Antibody variants against the DRBM domain of Borreliella afzelii ribonuclease 3

The surface covered by the antibody spanned two helices and the neighbouring strands of the ribonuclease 3 DRBM domain, a hydrophobic patch bordered by tyrosines and charged residues. All structures and binding effects described here were predicted by computation rather than measured.

Target sequence: DYKSLLQEYVQKKYKISPNYKLDKEIGPDHDKVFCVELYVGEKFISNGKGKSKKEAEMRAAEVALKAMED

Starting antibody Fv: VH: QVQLVQSGAEVKKPGASVKVSCKASGYTFTVRLINWMRQAPGQGLEWMGWINPSNGKTTYADKFQGRVTFTLDTSISTAYMELSRLRSDDTAVYYCARDLDPFSFQSPFDIWGQGTLVTVSS VL: DVVMTQSPLSLPVTLGQPASISCRSSQSLVDSNGINYLHWYLQKPGQSPQLLIYEASNRLSGVPDRFSGSGSGTDFTLKISRVEAEDVGVYYCMQSLQTPFTFGQGTKLEIK

Structure prediction before any mutation:
Amino acid sequence: DYKSLLQEYVQKKYKISPNYKLDKEIGPDHDKVFCVELYVGEKFISNGKGKSKKEAEMRAAEVALKAMED
Amino acid sequence: QVQLVQSGAEVKKPGASVKVSCKASGYTFTVRLINWMRQAPGQGLEWMGWINPSNGKTTYADKFQGRVTFTLDTSISTAYMELSRLRSDDTAVYYCARDLDPFSFQSPFDIWGQGTLVTVSS
Amino acid sequence: DVVMTQSPLSLPVTLGQPASISCRSSQSLVDSNGINYLHWYLQKPGQSPQLLIYEASNRLSGVPDRFSGSGSGTDFTLKISRVEAEDVGVYYCMQSLQTPFTFGQGTKLEIK
Repeated sequence: DYKSLLQEYVQKKYKISPNYKLDKEIGPDHDKVFCVELYVGEKFISNGKGKSKKEAEMRAAEVALKAMED
Repeated sequence: QVQLVQSGAEVKKPGASVKVSCKASGYTFTVRLINWMRQAPGQGLEWMGWINPSNGKTTYADKFQGRVTFTLDTSISTAYMELSRLRSDDTAVYYCARDLDPFSFQSPFDIWGQGTLVTVSS
Repeated sequence: DVVMTQSPLSLPVTLGQPASISCRSSQSLVDSNGINYLHWYLQKPGQSPQLLIYEASNRLSGVPDRFSGSGSGTDFTLKISRVEAEDVGVYYCMQSLQTPFTFGQGTKLEIK
């Protein structure tokens, strides 16, 4: 779970939690795309999109965790 | 593997502008800040500022505010630094470098470009 | 701006002997979580700087264990237990507690 792994890392080092902010919703109610921004403190880290808020958050967390593997 | 490759050396006259490119490869460009430094011949290092490739936001050292602009082309994983109204004391090697820690504004830099010599002479 | 002062500025060393470089900041670099925003770089002749030690005492992966960093607050030290020929260059400390990030003047390490 990308959100859980990110939470563990950020909390261990910086004593804060990642913050996911809904940026916008696009499309009709039955086919809505959620756009989420991920922050650590005041730093903008990544975006995520999905058919639900949870999916969008998971995709934003995935981008962040892949950056750590670099 | 992970690297930052900068554009080649430039010779400019006072009053001109220079634009140095910094192409990233081997990592996710958008989640690490790109910092810019310079080093005058035989001198130490000076931080000029950074740009966040994830949202385009910048911070410039006060000394360069108004003369330097950082930009991006994320489609080719490239950052640019443009310095205007050049003076002879802007002669230096200019470096780009990425943050070690993608989750902090207070990170050191683990990967540096090879440097770009900019010579300003009349 | 935070002023970073290194000493010595010139450090001739015999191969195989220890070396020590000091970095002092004009204000404390430690935050409430105990993180010291002080880092050490080596610039070998003709090369870009390379990160050696971050947050005062952590060696970057691939940096030989003869390099160690210590200190907290305003006084920091980089030590090389046994200097090798490849260690020649200029060593810089840098603070990243606050912008503008600032570097020490550099310490030029040479083999005598």

Residues were numbered sequentially along each chain, not by an antibody scheme. In the starting model, heavy-chain F103 in CDR-H3 lay among target L6, Y9, V10, V40, I45, A64 and M68. CDR-H1 reached target K43, A67 and D70, CDR-H2 met F44, and the light chain covered K13 to K15. This design was the first running best.

The variant with heavy-chain L to D at position 33 (CDR-H1) and D to A at position 99 (CDR-H3) was predicted to engage the target more strongly than the running best did. Position 33 traded packing against target K43 for a salt bridge, while position 99 lost a marginal contact with that lysine. Either mutation could have supplied the gain, and both were carried forward.

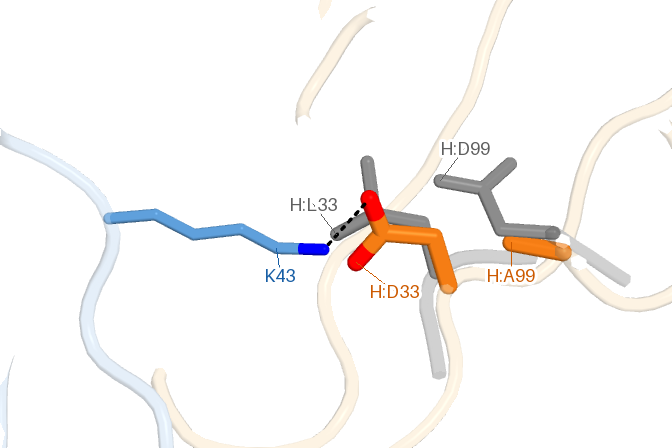
Heavy-chain L to D at position 33 and D to A at position 99 near target K43, with old side chains gray, new ones orange and target residues blue. Only one of the repeated predictions is pictured each time, with dashes for its possible hydrogen bonds; the text follows the consensus of the predictions, so the two can differ.

For heavy-chain Y to F at position 27 (CDR-H1) with light-chain D to H at position 31 (CDR-L1), predicted binding improved on the running best. Without its hydroxyl, the ring still rested on target D70, and neither light-chain residue held a steady target contact. Elsewhere, heavy-chain T28 gained packing on target A67, and heavy-chain R32 and D101 gained hydrogen bonds to the target's M68 backbone and Y9, respectively. The benefit may therefore have been indirect. Both mutations were kept.

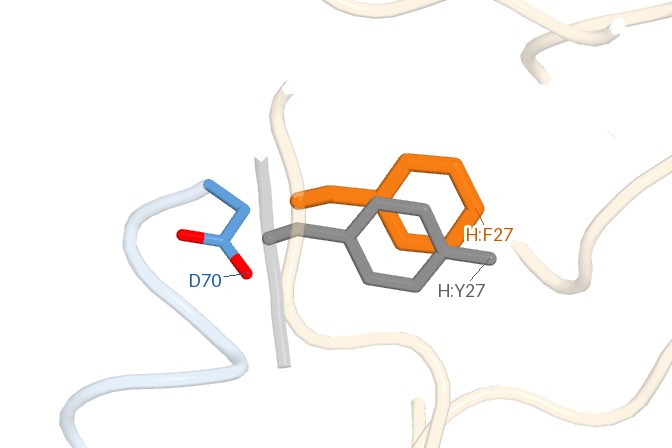
Heavy-chain Y to F at position 27 beside target D70.

With heavy-chain V to W at position 31 (CDR-H1) and P to Y at position 102 (CDR-H3), binding was expected to be poorer than the running best's. The tryptophan reached beyond target A67 to V63 and D70, and the tyrosine added a hydrogen bond to the A67 backbone. However, heavy-chain F27 lost target D70, and heavy-chain T28 and R32 lost their contacts with A67. The larger rings seemed to displace their neighbours and were dropped.

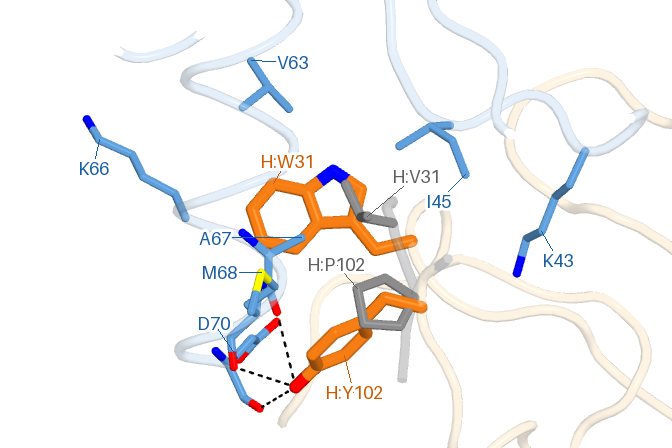
Heavy-chain V to W at position 31 and P to Y at position 102 with target K43, V63, A67, M68 and D70.

The variant with heavy-chain S to F at position 104 (CDR-H3) and light-chain N to Y at position 33 (CDR-L1) was modelled to bind far less strongly than the running best. Both positions still touched target Y14, and the tyrosine kept K15, but hydrogen bonds to target Y9 and the M68 backbone disappeared. Added bulk around Y14 may have shifted the interface. Neither mutation was kept.

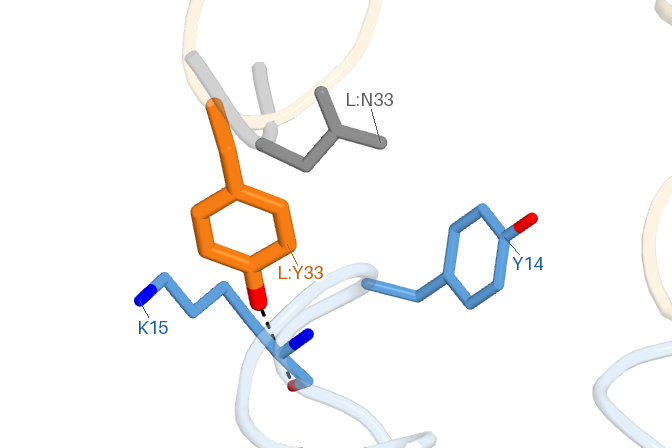
Light-chain N to Y at position 33 beside target Y14 and K15.

For heavy-chain P to W at position 102 and F to W at position 103, the computed call was weaker binding than the running best. Position 102 added contacts with target A64 and A67, while position 103 exchanged V40 and M68 for Y14 and L65. Heavy-chain V31 also lost target A67. Phenylalanine plausibly fitted the hydrophobic patch better, though losing the rigid proline could also have mattered. The pair was set aside.

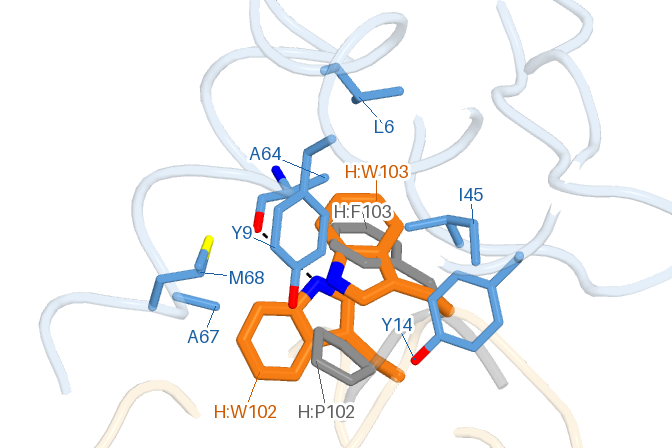
Heavy-chain P to W at position 102 and F to W at position 103 among target L6, Y9, Y14, I45, A64, A67 and M68.

With heavy-chain F to K at position 27 and V to T at position 31, expected binding was comparable to the running best, which stayed in place. The lysine still lay against target D70, and the threonine touched I45 as well as A67. Heavy-chain T28 lost contacts with target A67 and D70, so gains and losses may have cancelled.

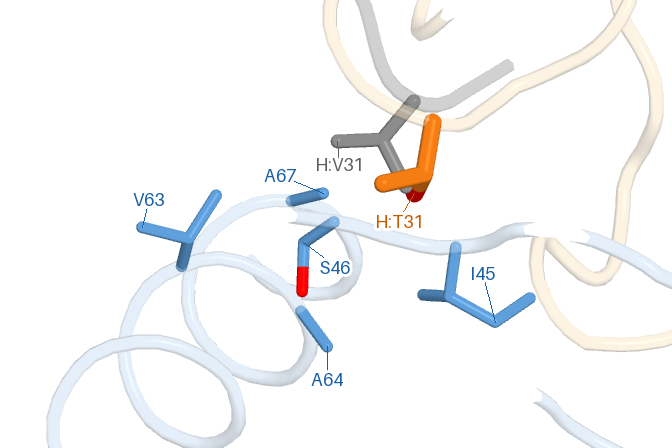
Heavy-chain V to T at position 31 near target I45, S46, V63, A64 and A67.

The variant with heavy-chain D to R at position 33 and S to L at position 104 was predicted to engage the target far less strongly than the running best did. It could not be placed reliably, leaving its contacts unknown. Arginine put a positive charge where aspartate had paired with target K43, and leucine added bulk beside Y14, making repulsion and crowding plausible causes. Both were discarded.

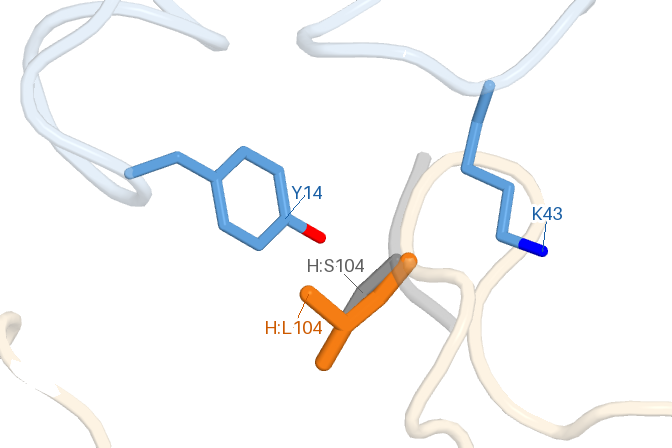
Heavy-chain S to L at position 104 with target Y14 and K43.

For heavy-chain D to L at position 33 and S to G at position 54 (CDR-H2), computed binding improved relative to the running best. The restored leucine packed against target K43 in place of the salt bridge. Glycine gave up serine's hydrogen bond to the target F44 backbone and only grazed that residue. These contacts did not explain the gain, but suggested that neither polar interaction was essential. This variant became the running best.

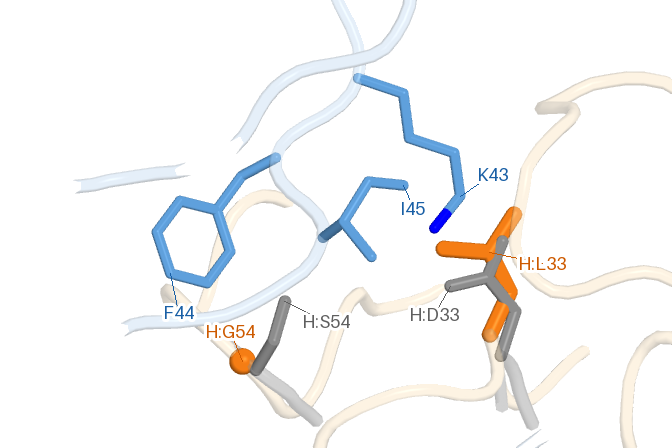
Heavy-chain D to L at position 33 and S to G at position 54 near target K43, F44 and I45.

With heavy-chain R to D at position 98 and D to W at position 101, both in CDR-H3, binding was expected to be far poorer than the running best's. No dependable complex emerged. The arginine had hydrogen-bonded to the target D70 backbone, and the aspartate had formed a salt bridge with K13 and hydrogen bonds with Y9 and Y14. The replacements were probably unable to sustain that polar network and were not kept.

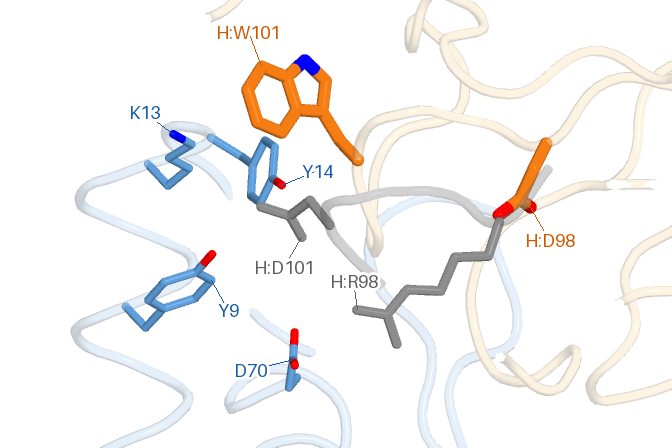
Heavy-chain R to D at position 98 and D to W at position 101 with target Y9, K13, Y14 and D70.

The variant with heavy-chain N to D at position 55 (CDR-H2) and F to L at position 105 (CDR-H3) was modelled to bind about as strongly as the running best. Aspartate, similar in shape to asparagine, stayed against target F44. Leucine covered target E42 and K43 as phenylalanine had, suggesting that a ring was not required there. The running best was retained.

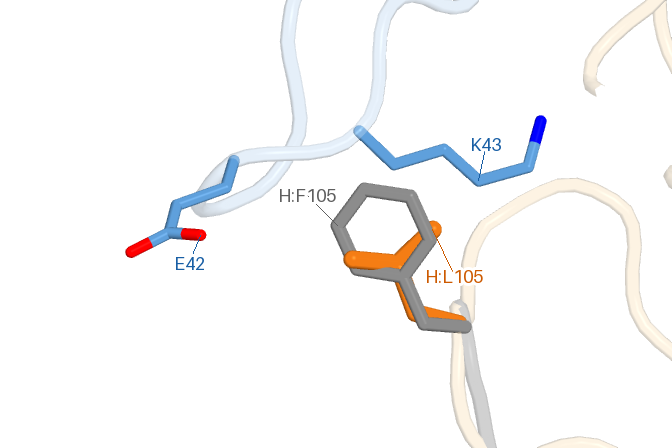
Heavy-chain F to L at position 105 beside target E42 and K43.

For heavy-chain L to G at position 33 and N to Y at position 52 (CDR-H2), predicted binding fell far below the running best. Glycine lost leucine's contact with target K43. Tyrosine kept a hydrogen bond to the F44 backbone and leaned on both residues, but heavy-chain N55 lost target F44 and heavy-chain F105 lost E42. A gap at one position and bulk at the other may have disturbed packing along this strand. The pair was dropped.

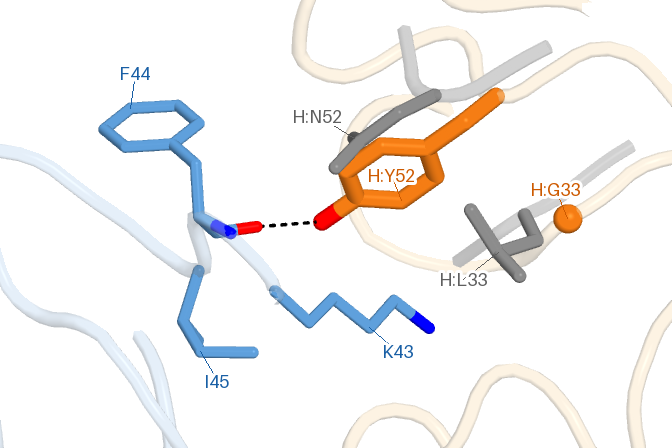
Heavy-chain L to G at position 33 and N to Y at position 52 near target K43, F44 and I45.

With light-chain N to S at position 33 and E to M at position 55 (CDR-L2), expected binding was far poorer than the running best's. The shorter serine no longer reached target Y14 and K15, and uncharged methionine lost the salt bridge to K13. Heavy-chain contacts with target Y9, V10 and D70 were also lost, suggesting that the light chain helped seat CDR-H3. Neither mutation was carried forward.

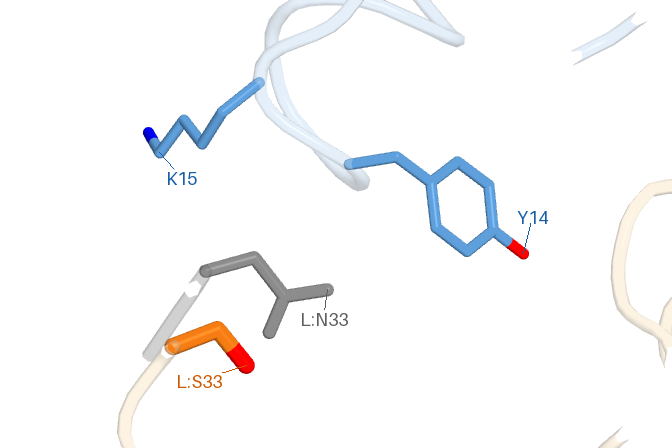
Light-chain N to S at position 33 beside target Y14 and K15.

The variant with heavy-chain D to W at position 101 and light-chain N to E at position 33 was predicted to bind far less strongly than the running best. Its placement was uncertain. Losing the carboxylate among target Y9, K13 and Y14 was a likely cause, although the glutamate also replaced a residue that had rested on Y14 and K15. Both were set aside.

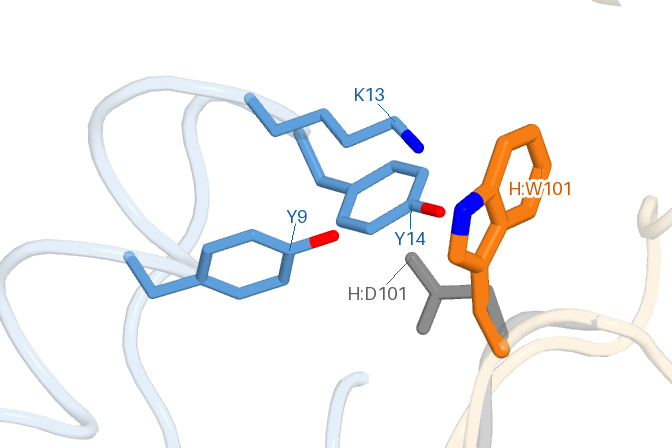
Heavy-chain D to W at position 101, overlaid on the earlier design's pose, with target Y9, K13 and Y14.

For heavy-chain N to D at position 55 and D to I at position 101, the computed call was much weaker binding than the running best, again without a reliable structure. Aspartate at position 55 had been tolerated beside target F44 in another pairing. That pointed to the isoleucine, whose side chain could neither pair with target K13 nor hydrogen-bond to the tyrosines. The running best stood.

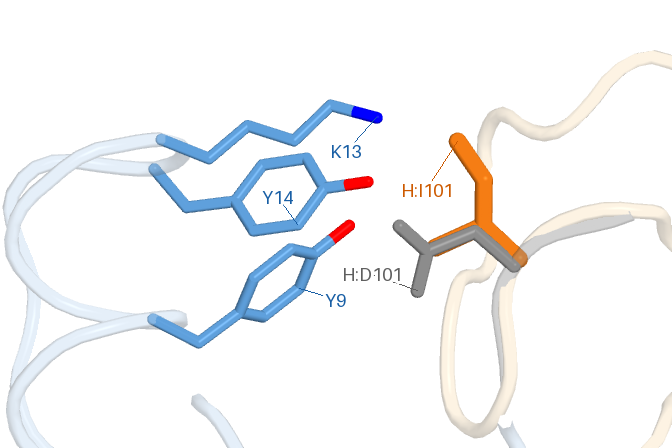
Heavy-chain D to I at position 101, overlaid on the earlier design's pose, with target Y9, K13 and Y14.

With heavy-chain V to F at position 31 and N to Y at position 55, binding was expected to be far poorer than the running best's. Phenylalanine reached target S46 and V63 in addition to A67, and tyrosine kept F44 while hydrogen-bonding to Y39. Yet heavy-chain N52 lost its bond to the target F44 backbone, and heavy-chain F103 lost target V10. The new peripheral contacts apparently came at the expense of the existing fit, and the pair was discarded.

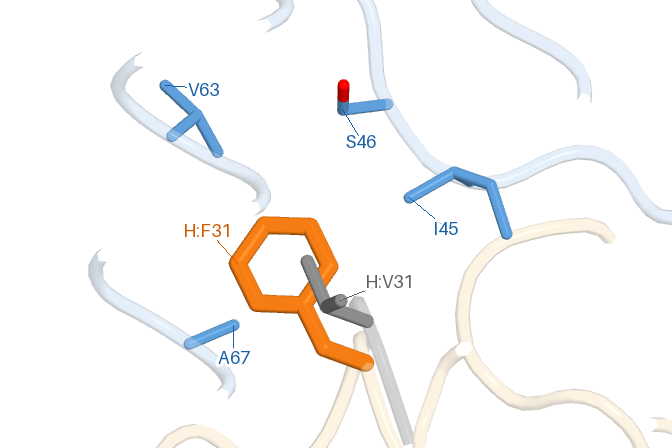
Heavy-chain V to F at position 31 near target I45, S46, V63 and A67.

The best design overall carried heavy-chain Y to F at position 27, S to G at position 54 and D to A at position 99, plus light-chain D to H at position 31. Its interface was modelled with confidence, and its predicted binding was far better than the start's.

Final antibody Fv: VH: QVQLVQSGAEVKKPGASVKVSCKASGFTFTVRLINWMRQAPGQGLEWMGWINPGNGKTTYADKFQGRVTFTLDTSISTAYMELSRLRSDDTAVYYCARALDPFSFQSPFDIWGQGTLVTVSS VL: DVVMTQSPLSLPVTLGQPASISCRSSQSLVHSNGINYLHWYLQKPGQSPQLLIYEASNRLSGVPDRFSGSGSGTDFTLKISRVEAEDVGVYYCMQSLQTPFTFGQGTKLEIK

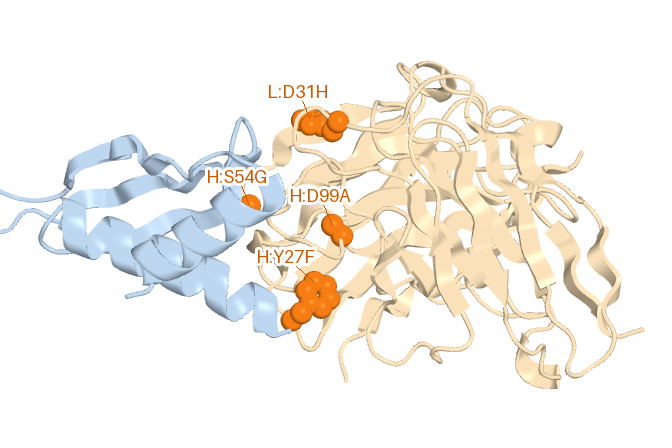
The final complex, with the target pale blue, the antibody pale orange and side chains that differ from the start as orange spheres.

The predictions favored an interface centred on heavy-chain F103 in the hydrophobic patch and heavy-chain D101 among target Y9, K13 and Y14. They also favored an acid at light-chain position 55 facing target K13, asparagine at light-chain position 33 against Y14 and K15, and asparagine at heavy-chain position 52 bonding to the F44 backbone. Target K43 accepted leucine or aspartate at heavy-chain position 33, and phenylalanine or leucine at position 105. Because mutations came in pairs, these individual preferences remained inferences. The changes to avoid were hydrophobic replacements of the acids facing target K13, arginine or glycine at heavy-chain position 33, and bulkier side chains at heavy-chain positions 31, 52, 55 and 102 to 104, even when they added contacts.